The target is large ribosomal subunit protein eL30 from a Candidatus Bathyarchaeota archaeon.

Target sequence: MSTVEISRSILNAVRTGRVYIGSKSTLKSVMFRRVRLVILAENTPKDLADSISYYCKLAGIPIYIYKGSSIELGRVCGKPFPVSALGIRDPGDSNILELVSMELG

Starting nanobody, numbered sequentially along its chain: EVQLVESGGGLVQPGGSLRLSCAASGVTFSNNAMGWFRQAPGKGREFVATHRNFGGTDRTNYADSVKGRFTISRDNAGNSVYLQMNSLRAEDTAVYYCLFRQLTIYPDEPPKSYWGQGTQVTVSS

Computed backbone of the complex, before any changes:
């Protein structure tokens, strides 16, 4: 139920906002402190997740683990490829920041 | 380690006011929620008010039963949270608990909730 809401909100953010898609783009965006939220797939490789998490912790950028694989997250983003990580700079018309904060606590 | 120290409870007449304080140590200033829950005798713990910081945005939320009467605030450093309770009613009688919750997931630091010991608020003639 909340996964469906979050999935719709992610797509809305991709369509109407500023979102960095893919592990390299996301990592770079975190290192330059360009994003307000990072979303990782459930199966994001540990080395990648640890690298992204390190810089997120330094920058005070929150992380949400999407309840699904990179294949599912890719579909959610409207992409024909798996997505292990994305970074949200501008949520656009989406309520993704609100939804994630409510689910995390 | 995160520690929460509550104060400000007491006995007050209906229509009166109280101000609760919760001092937190060992906490981060961003991507967290602080707030108040309460528990009346024989009932479950009920949400009262919360202040959230997440992704650079601050937001407050209140239970419907307290809107317009209670106000949550935090200090500039985000280490203390306050609950101003006005127009108190008998139904507000409860033990009030401070909550701190981390709103992010890092590999070695899962989200965690911390609770204070509680402070008694009694509204009686």
């Amino acid at each position: 139920m909340s996964t469906v809401e979050i999935s719709r909100s992610i797509l809305n953010a991709v369509r109407t906002g500023r979102v960095y898609i893919g592990s390299k783009s996301t990592l770079k965006s975190v290192m330059f402190r360009r994003v307000r939220l990072v979303i990782l797939a459930e199966n994001t490789p540990k080395d990648l997740a640890d690298s992204i998490s390190y810089y997120c912790k330094l920058a005070g950028i929150p992380i949400y683990i999407y309840k699904g694989s990179s294949i599912e997250l890719g579909r959610v983003c409207g992409k024909p490829f798996p997505v292990s990580a994305l970074g949200i700079r501008d949520p656009g018309d989406s309520n993704i920041l609100e939804l994630v904060s409510m689910e995390l606590g | 380690e995160v520690q929460l120290v509550e104060s400000g409870g007491g006995l007050v007449q209906p229509g009166g006011s109280l101000r609760l304080s919760c001092a937190a140590s060992g906490v981060t200033f961003s991507n967290n929620a602080m707030g108040w829950f309460r528990q009346a005798p024989g009932k479950g713990r009920e949400f009262v008010a919360t202040h959230r910081n997440f992704g650079g945005t601050d937001r407050t939320n209140y239970a419907d039963s307290v809107k317009g009467r209670f106000t949550i605030s935090r200090d500039n450093a985000g280490n203390s949270v306050y609950l101003q309770m006005n127009s108190l009613r008998a139904e507000d009688t409860a033990v009030y608990y401070c909550l701190f919750r981390q709103l992010t997931i890092y590999p070695d630091e899962p989200p965690k909730s911390y609770w204070g010991q509680g402070t008694q608020v009694t509204v009686s003639s």

All structures and binding effects here are computed predictions, not measurements.

## Variant 1

Problem: Binder Asn31 touches target Pro62 and hydrogen-bonds to the Gly60 backbone; binder Arg59 forms a salt bridge with target Glu98. What does Asn31Trp + Arg59Trp do?

Solution: Predicted affinity decreases. Both tryptophans make contact, but the salt bridge disappears, as does binder Thr104's hydrogen bond to target Ile63. Trp59's new contact with target Leu97 apparently cannot compensate. The starting design remains the baseline.

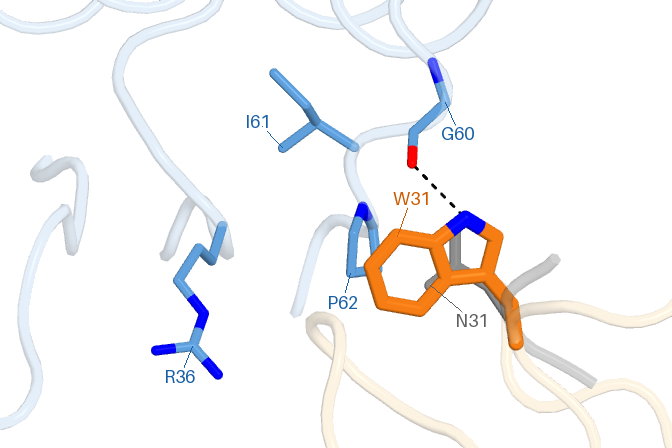
Asn31Trp beside target Gly60 and Pro62, with the old side chain gray, the new orange and target residues blue. Throughout, dashed lines are the polar contacts of just the one model drawn; some don't hold up in repeat predictions, and the text doesn't count them.

## Variant 2

Problem: Binder Arg52, in CDR2, only grazes target Ser101, Met102 and Gly105. How does Arg52Tyr fare?

Solution: It is strongly disfavored by the calculation, and no reliable pose emerges. A rigid ring may not fit where flexible arginine does.

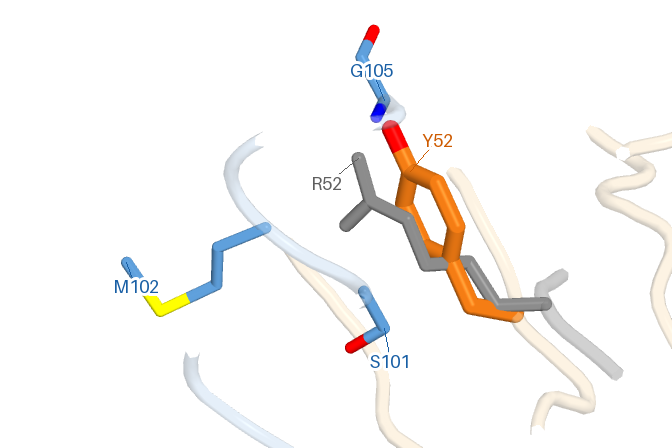
Arg52Tyr with target Ser101, Met102 and Gly105.

## Variant 3

Problem: Binder Asn53 makes no consistent target contact. What follows from Asn53Thr?

Solution: Predicted affinity is essentially unchanged, probably because threonine does not engage the target either. The baseline keeps asparagine.

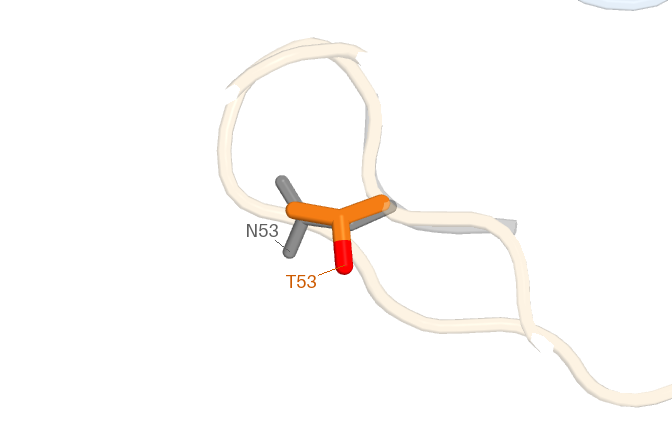
Asn53Thr, with no target residue close enough to draw.

## Variant 4

Problem: Binder Gly55 hydrogen-bonds through its backbone to target Arg36. In CDR3, Thr104 touches target Pro62, Ile105 touches target Ile65 and Leu104, and both hydrogen-bond to the target's Ile63 backbone. What about Gly55Ala + Thr104Val + Ile105Ser?

Solution: Predicted affinity increases, and this becomes the baseline. Ala55 and Ser105 keep their backbone bonds, and alanine adds packing against target Arg36 and Leu97. Val104 loses its hydrogen bond, Ser105 its packing, and binder Phe54 and Tyr106 some contacts. Binder Arg52 now hydrogen-bonds to target Ser101, and binder Asp108 pairs with target Lys46. Alanine's methyl may fill a small gap, but no single mutation can be credited.

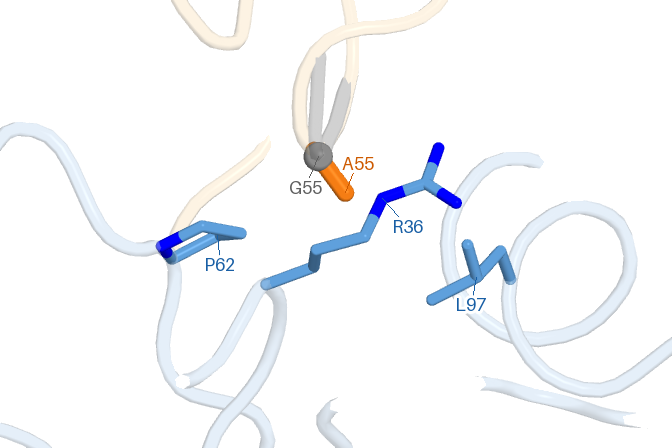
Gly55Ala with target Arg36, Pro62 and Leu97.

## Variant 5

Problem: Binder Thr57 just reaches target Arg36. What does Thr57Asp change?

Solution: The mutation is favored by the calculation and joins the baseline. Asp57 forms a salt bridge with that arginine, so charge pairing is the likely reason.

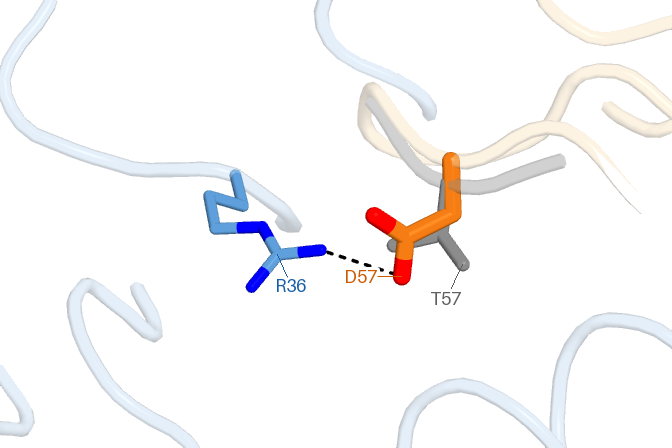
Thr57Asp with target Arg36.

## Variant 6

Problem: Binder Phe29 has no lasting target contact, and binder Gln102 brushes target Leu104. How does Phe29Thr + Gln102Glu compare?

Solution: Predicted affinity increases, and both mutations enter the baseline. Neither residue gains a contact. Elsewhere, binder Val104 and Pro107 settle against target Ile63 and Ile65 respectively, while binder Leu103 leaves target Gly105. These indirect shifts do not clearly explain the gain.

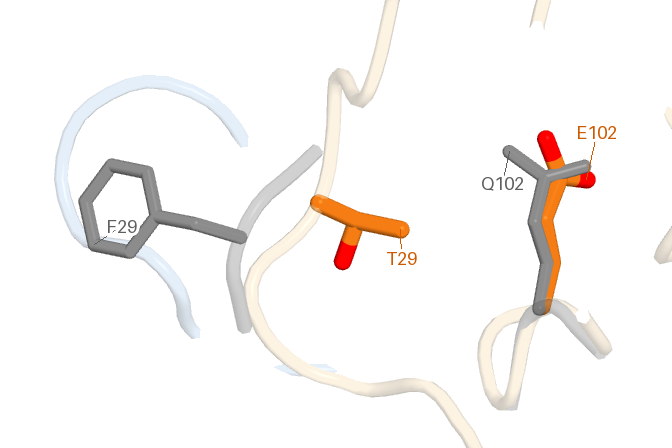
Phe29Thr + Gln102Glu, with no target residue near enough to show.

## Variant 7

Problem: Binder Phe54 nestles among target Pro62, Leu97, Val100, Ser101 and Leu104. Binder Asp57 pairs with target Arg36, and binder Ser105 shares a backbone hydrogen bond with target Ile63. What happens with Phe54Tyr + Asp57Gly + Ser105Arg?

Solution: Predicted affinity decreases sharply, with no dependable pose. A hydroxyl in a largely nonpolar patch and removal of the bridging carboxylate are plausible causes, though Arg105 may contribute.

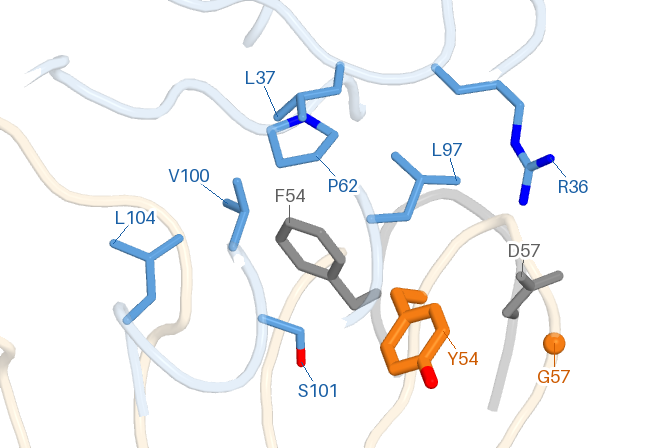
Phe54Tyr + Asp57Gly laid onto the baseline pose, near target Arg36, Pro62, Leu97 and Leu104.

## Variant 8

Problem: Binder Phe54 occupies that nonpolar patch, Asp57 makes its salt bridge, and Asp108 now lacks a steady partner. What does Phe54Ile + Asp57Arg + Asp108Asn do?

Solution: The calculation strongly disfavors it. The pose shifts, taking Ile54 to target Pro91 and breaking several CDR3 contacts; Arg57 and Asn108 find no stable partner. Losing the ring and placing a positive charge near target Arg36 may both hurt.

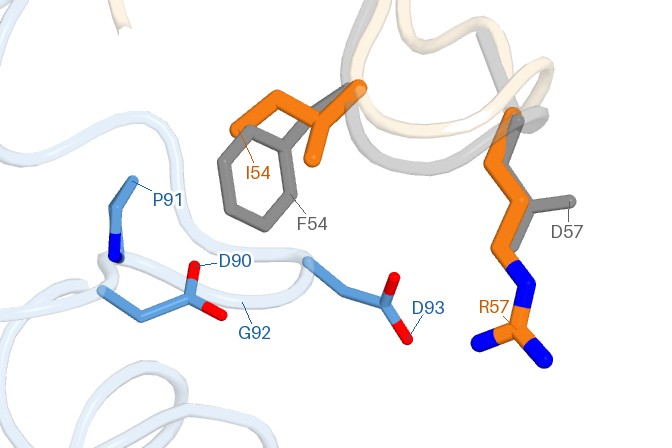
Phe54Ile + Asp57Arg near target Asp90 to Asp93, with the old binder laid onto the new pose.

## Variant 9

Problem: Binder Asn31 meets target Gly60 and Pro62, binder Phe54 covers the nonpolar patch, and binder Pro107 rests on target Ile65. How does Asn31Ile + Phe54Thr + Pro107Thr fare?

Solution: Predicted affinity decreases greatly, and the binder cannot be placed reliably. Threonine is probably too small and polar to replace Phe54, though the mutations are not separated.

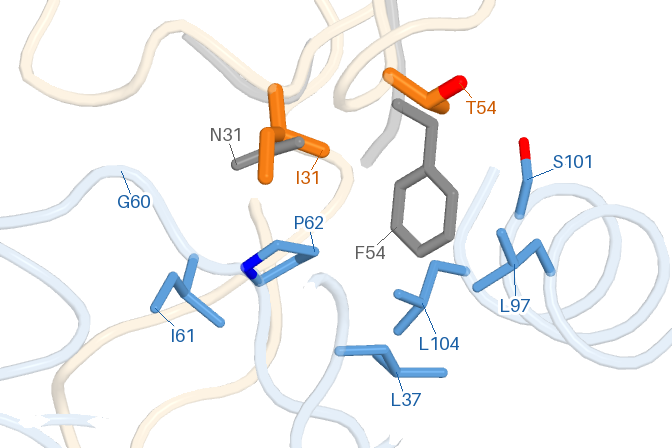
Asn31Ile + Phe54Thr laid onto the baseline pose, near target Gly60, Pro62 and Leu97.

## Variant 10

Problem: Binder Arg52 hydrogen-bonds to target Ser101, and binder Pro111 skims target Leu104. What comes of Arg52Ser + Pro111Lys?

Solution: The pair is heavily disfavored by the calculation. Ser52 disengages. Lys111 touches and hydrogen-bonds to target Leu104, but binder Arg101 and Leu103 lose that residue, and binder Asp108 approaches the like-charged target Asp50. These costs seem to outweigh new contacts by binder Tyr106 and Pro107.

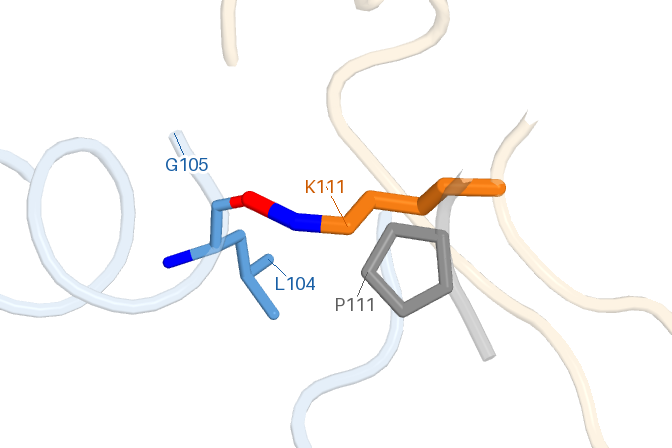
Pro111Lys with target Leu104 and Gly105.

## Variant 11

Problem: Binder Ala55 lies against target Leu97 and Arg36, the charge partner of binder Asp57. What about Ala55Ile + Asp57Gln?

Solution: Predicted affinity decreases. Ile55 reaches target Pro62 and binder Arg52 pairs with target Glu98, but the salt bridge at binder position 57 and the hydrogen bonds at 31 and 55 vanish. Those polar links likely matter more than the additions.

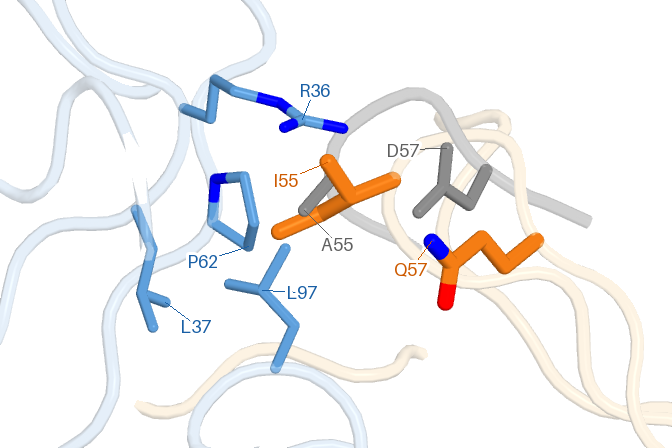
Ala55Ile + Asp57Gln with target Arg36, Pro62 and Leu97.

## Variant 12

Problem: Binder Ser30 grazes target Gly60, whose backbone binder Asn31 hydrogen-bonds to. What does Ser30Glu + Asn31Asp do?

Solution: Predicted affinity stays about level, and the baseline stands. The pose differs, with Glu30 unengaged and Asp31 just reaching target Arg36. The contacts do not explain the even result.

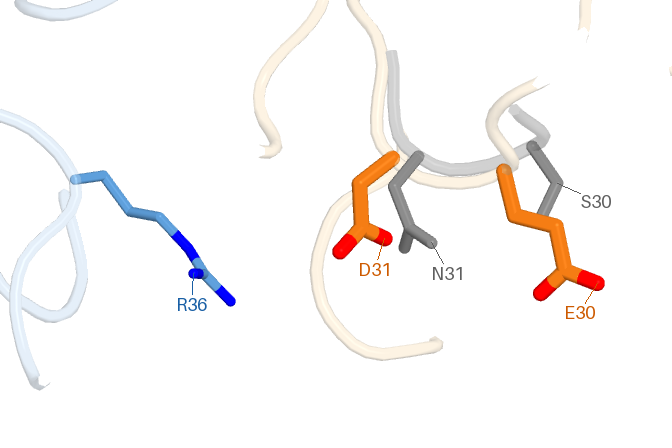
Ser30Glu + Asn31Asp with target Arg36, the old binder laid onto the new pose.

## Variant 13

Problem: Binder Phe54 fills the nonpolar patch, while Ala55 and Ser105 make backbone hydrogen bonds to target Arg36 and Ile63 respectively. How does Phe54Glu + Ala55Ser + Ser105Phe compare?

Solution: It is strongly disfavored by the calculation, leaving no trustworthy pose. Burying glutamate among nonpolar side chains is a likely cost, although the other mutations may share responsibility.

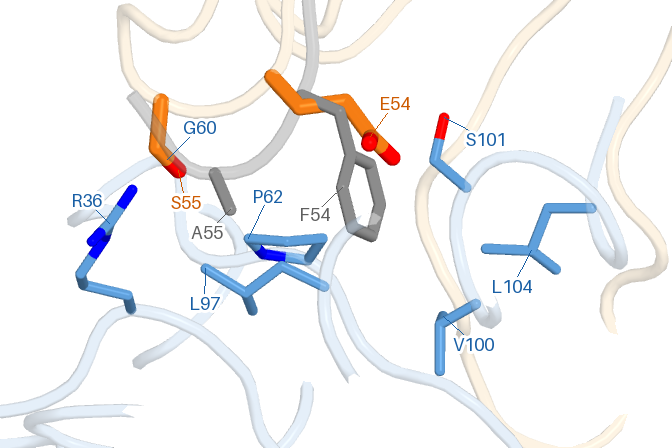
Phe54Glu + Ala55Ser laid onto the baseline pose, near target Arg36, Pro62, Leu97 and Val100.

## Variant 14

Problem: Binder Pro107 sits against target Ile65. What follows from Pro107Val?

Solution: Predicted affinity decreases. Valine only brushes target Ala49 and Ile65, and binder Val104 loses target Ile63, though binder Leu103 regains target Gly105. Proline's ring may hold CDR3 in a shape that packs well.

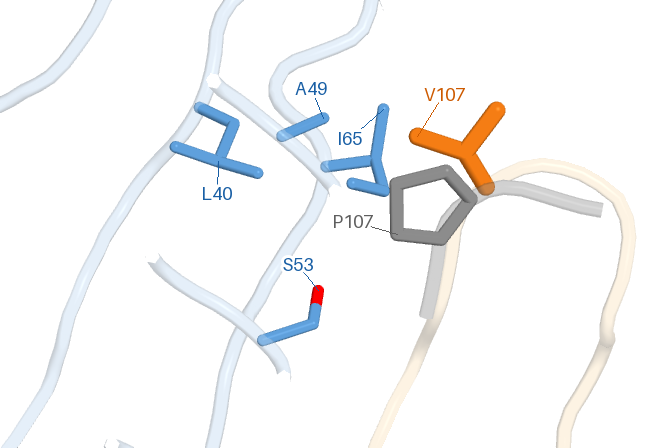
Pro107Val with target Leu40, Ala49, Ser53 and Ile65.

## Variant 15

Problem: Binder Pro111 makes glancing contact with target Leu104. What happens with Pro111Trp?

Solution: Predicted affinity decreases steeply. Tryptophan adds no packing, binder Arg101 loses its hydrogen bond to target Leu104, and binder Val104 leaves target Ile63. Both losses also occur in the Lys111 variant, suggesting that proline supports the loop.

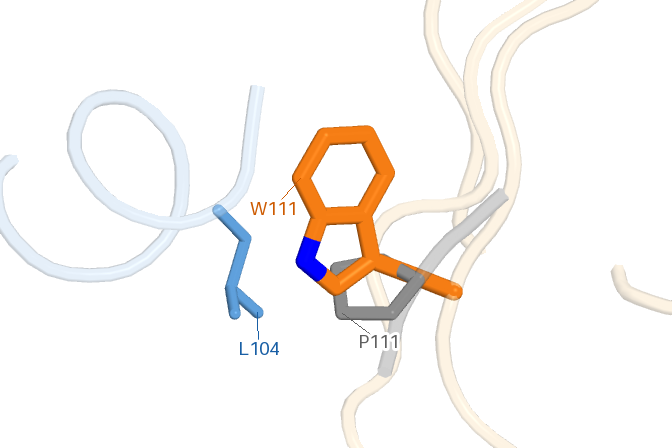
Pro111Trp with target Leu104.

## Variant 16

Problem: Binder Ala55 touches target Leu97 and hydrogen-bonds to target Arg36. What does Ala55Leu do?

Solution: The calculation strongly disfavors it. Leucine reaches target Pro62, but target Arg36 loses both that hydrogen bond and its salt bridge with binder Asp57. As with isoleucine, extra bulk seems to disturb these polar links.

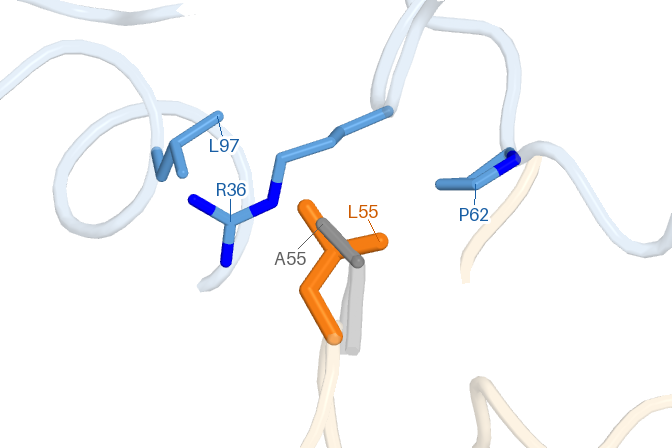
Ala55Leu with target Arg36, Pro62 and Leu97.

## Variant 17

Problem: Binder Arg52, Phe54 and Ala55 engage the target's Ser101, nonpolar patch and Arg36 respectively. How does Arg52Ser + Phe54Tyr + Ala55Leu fare?

Solution: Predicted affinity decreases sharply, and no convincing pose appears. Ala55Leu is strongly disfavored alone and may suffice to explain this; the others' shares are unknown.

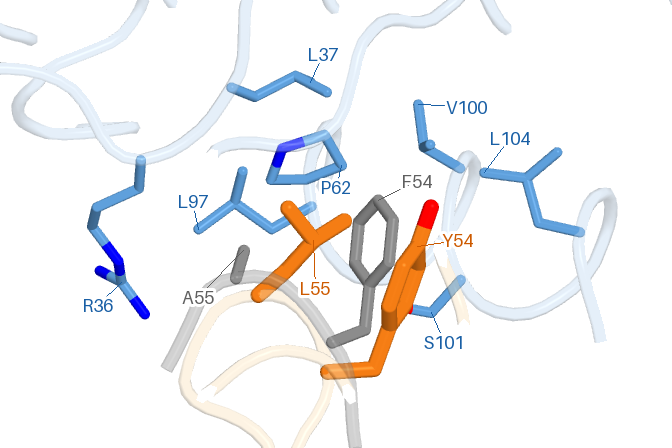
Phe54Tyr + Ala55Leu with target Arg36, Pro62, Leu97 and Leu104.

## What the target wants

The best design is variant 6, carrying Phe29Thr + Gly55Ala + Thr57Asp + Gln102Glu + Thr104Val + Ile105Ser. Its predicted affinity is far above the starting design's, and its interface is modelled with confidence.

Final sequence: EVQLVESGGGLVQPGGSLRLSCAASGVTTSNNAMGWFRQAPGKGREFVATHRNFAGDDRTNYADSVKGRFTISRDNAGNSVYLQMNSLRAEDTAVYYCLFRELVSYPDEPPKSYWGQGTQVTVSS

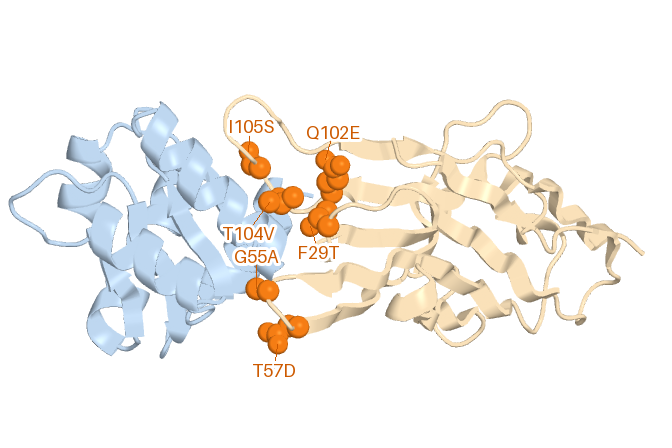
The final complex, with the target pale blue, the binder pale orange and mutated side chains as orange spheres.

In the binder's CDR2, the predictions favor phenylalanine at 54 on the patch around target Pro62, Leu97, Val100 and Leu104. Every variant replacing it is strongly disfavored, though each carries other mutations. They also favor a small alanine at 55 and a negative aspartate at 57, both engaging target Arg36, and arginines at 52 and 59 for target Ser101 and Glu98.

In CDR3, the favored design pairs Ser105's backbone with target Ile63 and lays Val104, Tyr106 and Pro107 over target Pro62, Ile63 and Ile65. Binder Arg101 and Leu103 hold target Leu104. In CDR1, Asn31 hydrogen-bonds to target Gly60 but appears less essential.

The predictions argue against bulk at binder position 55, removing the charges at 52, 57 or 59, and replacing the prolines at 107 and 111.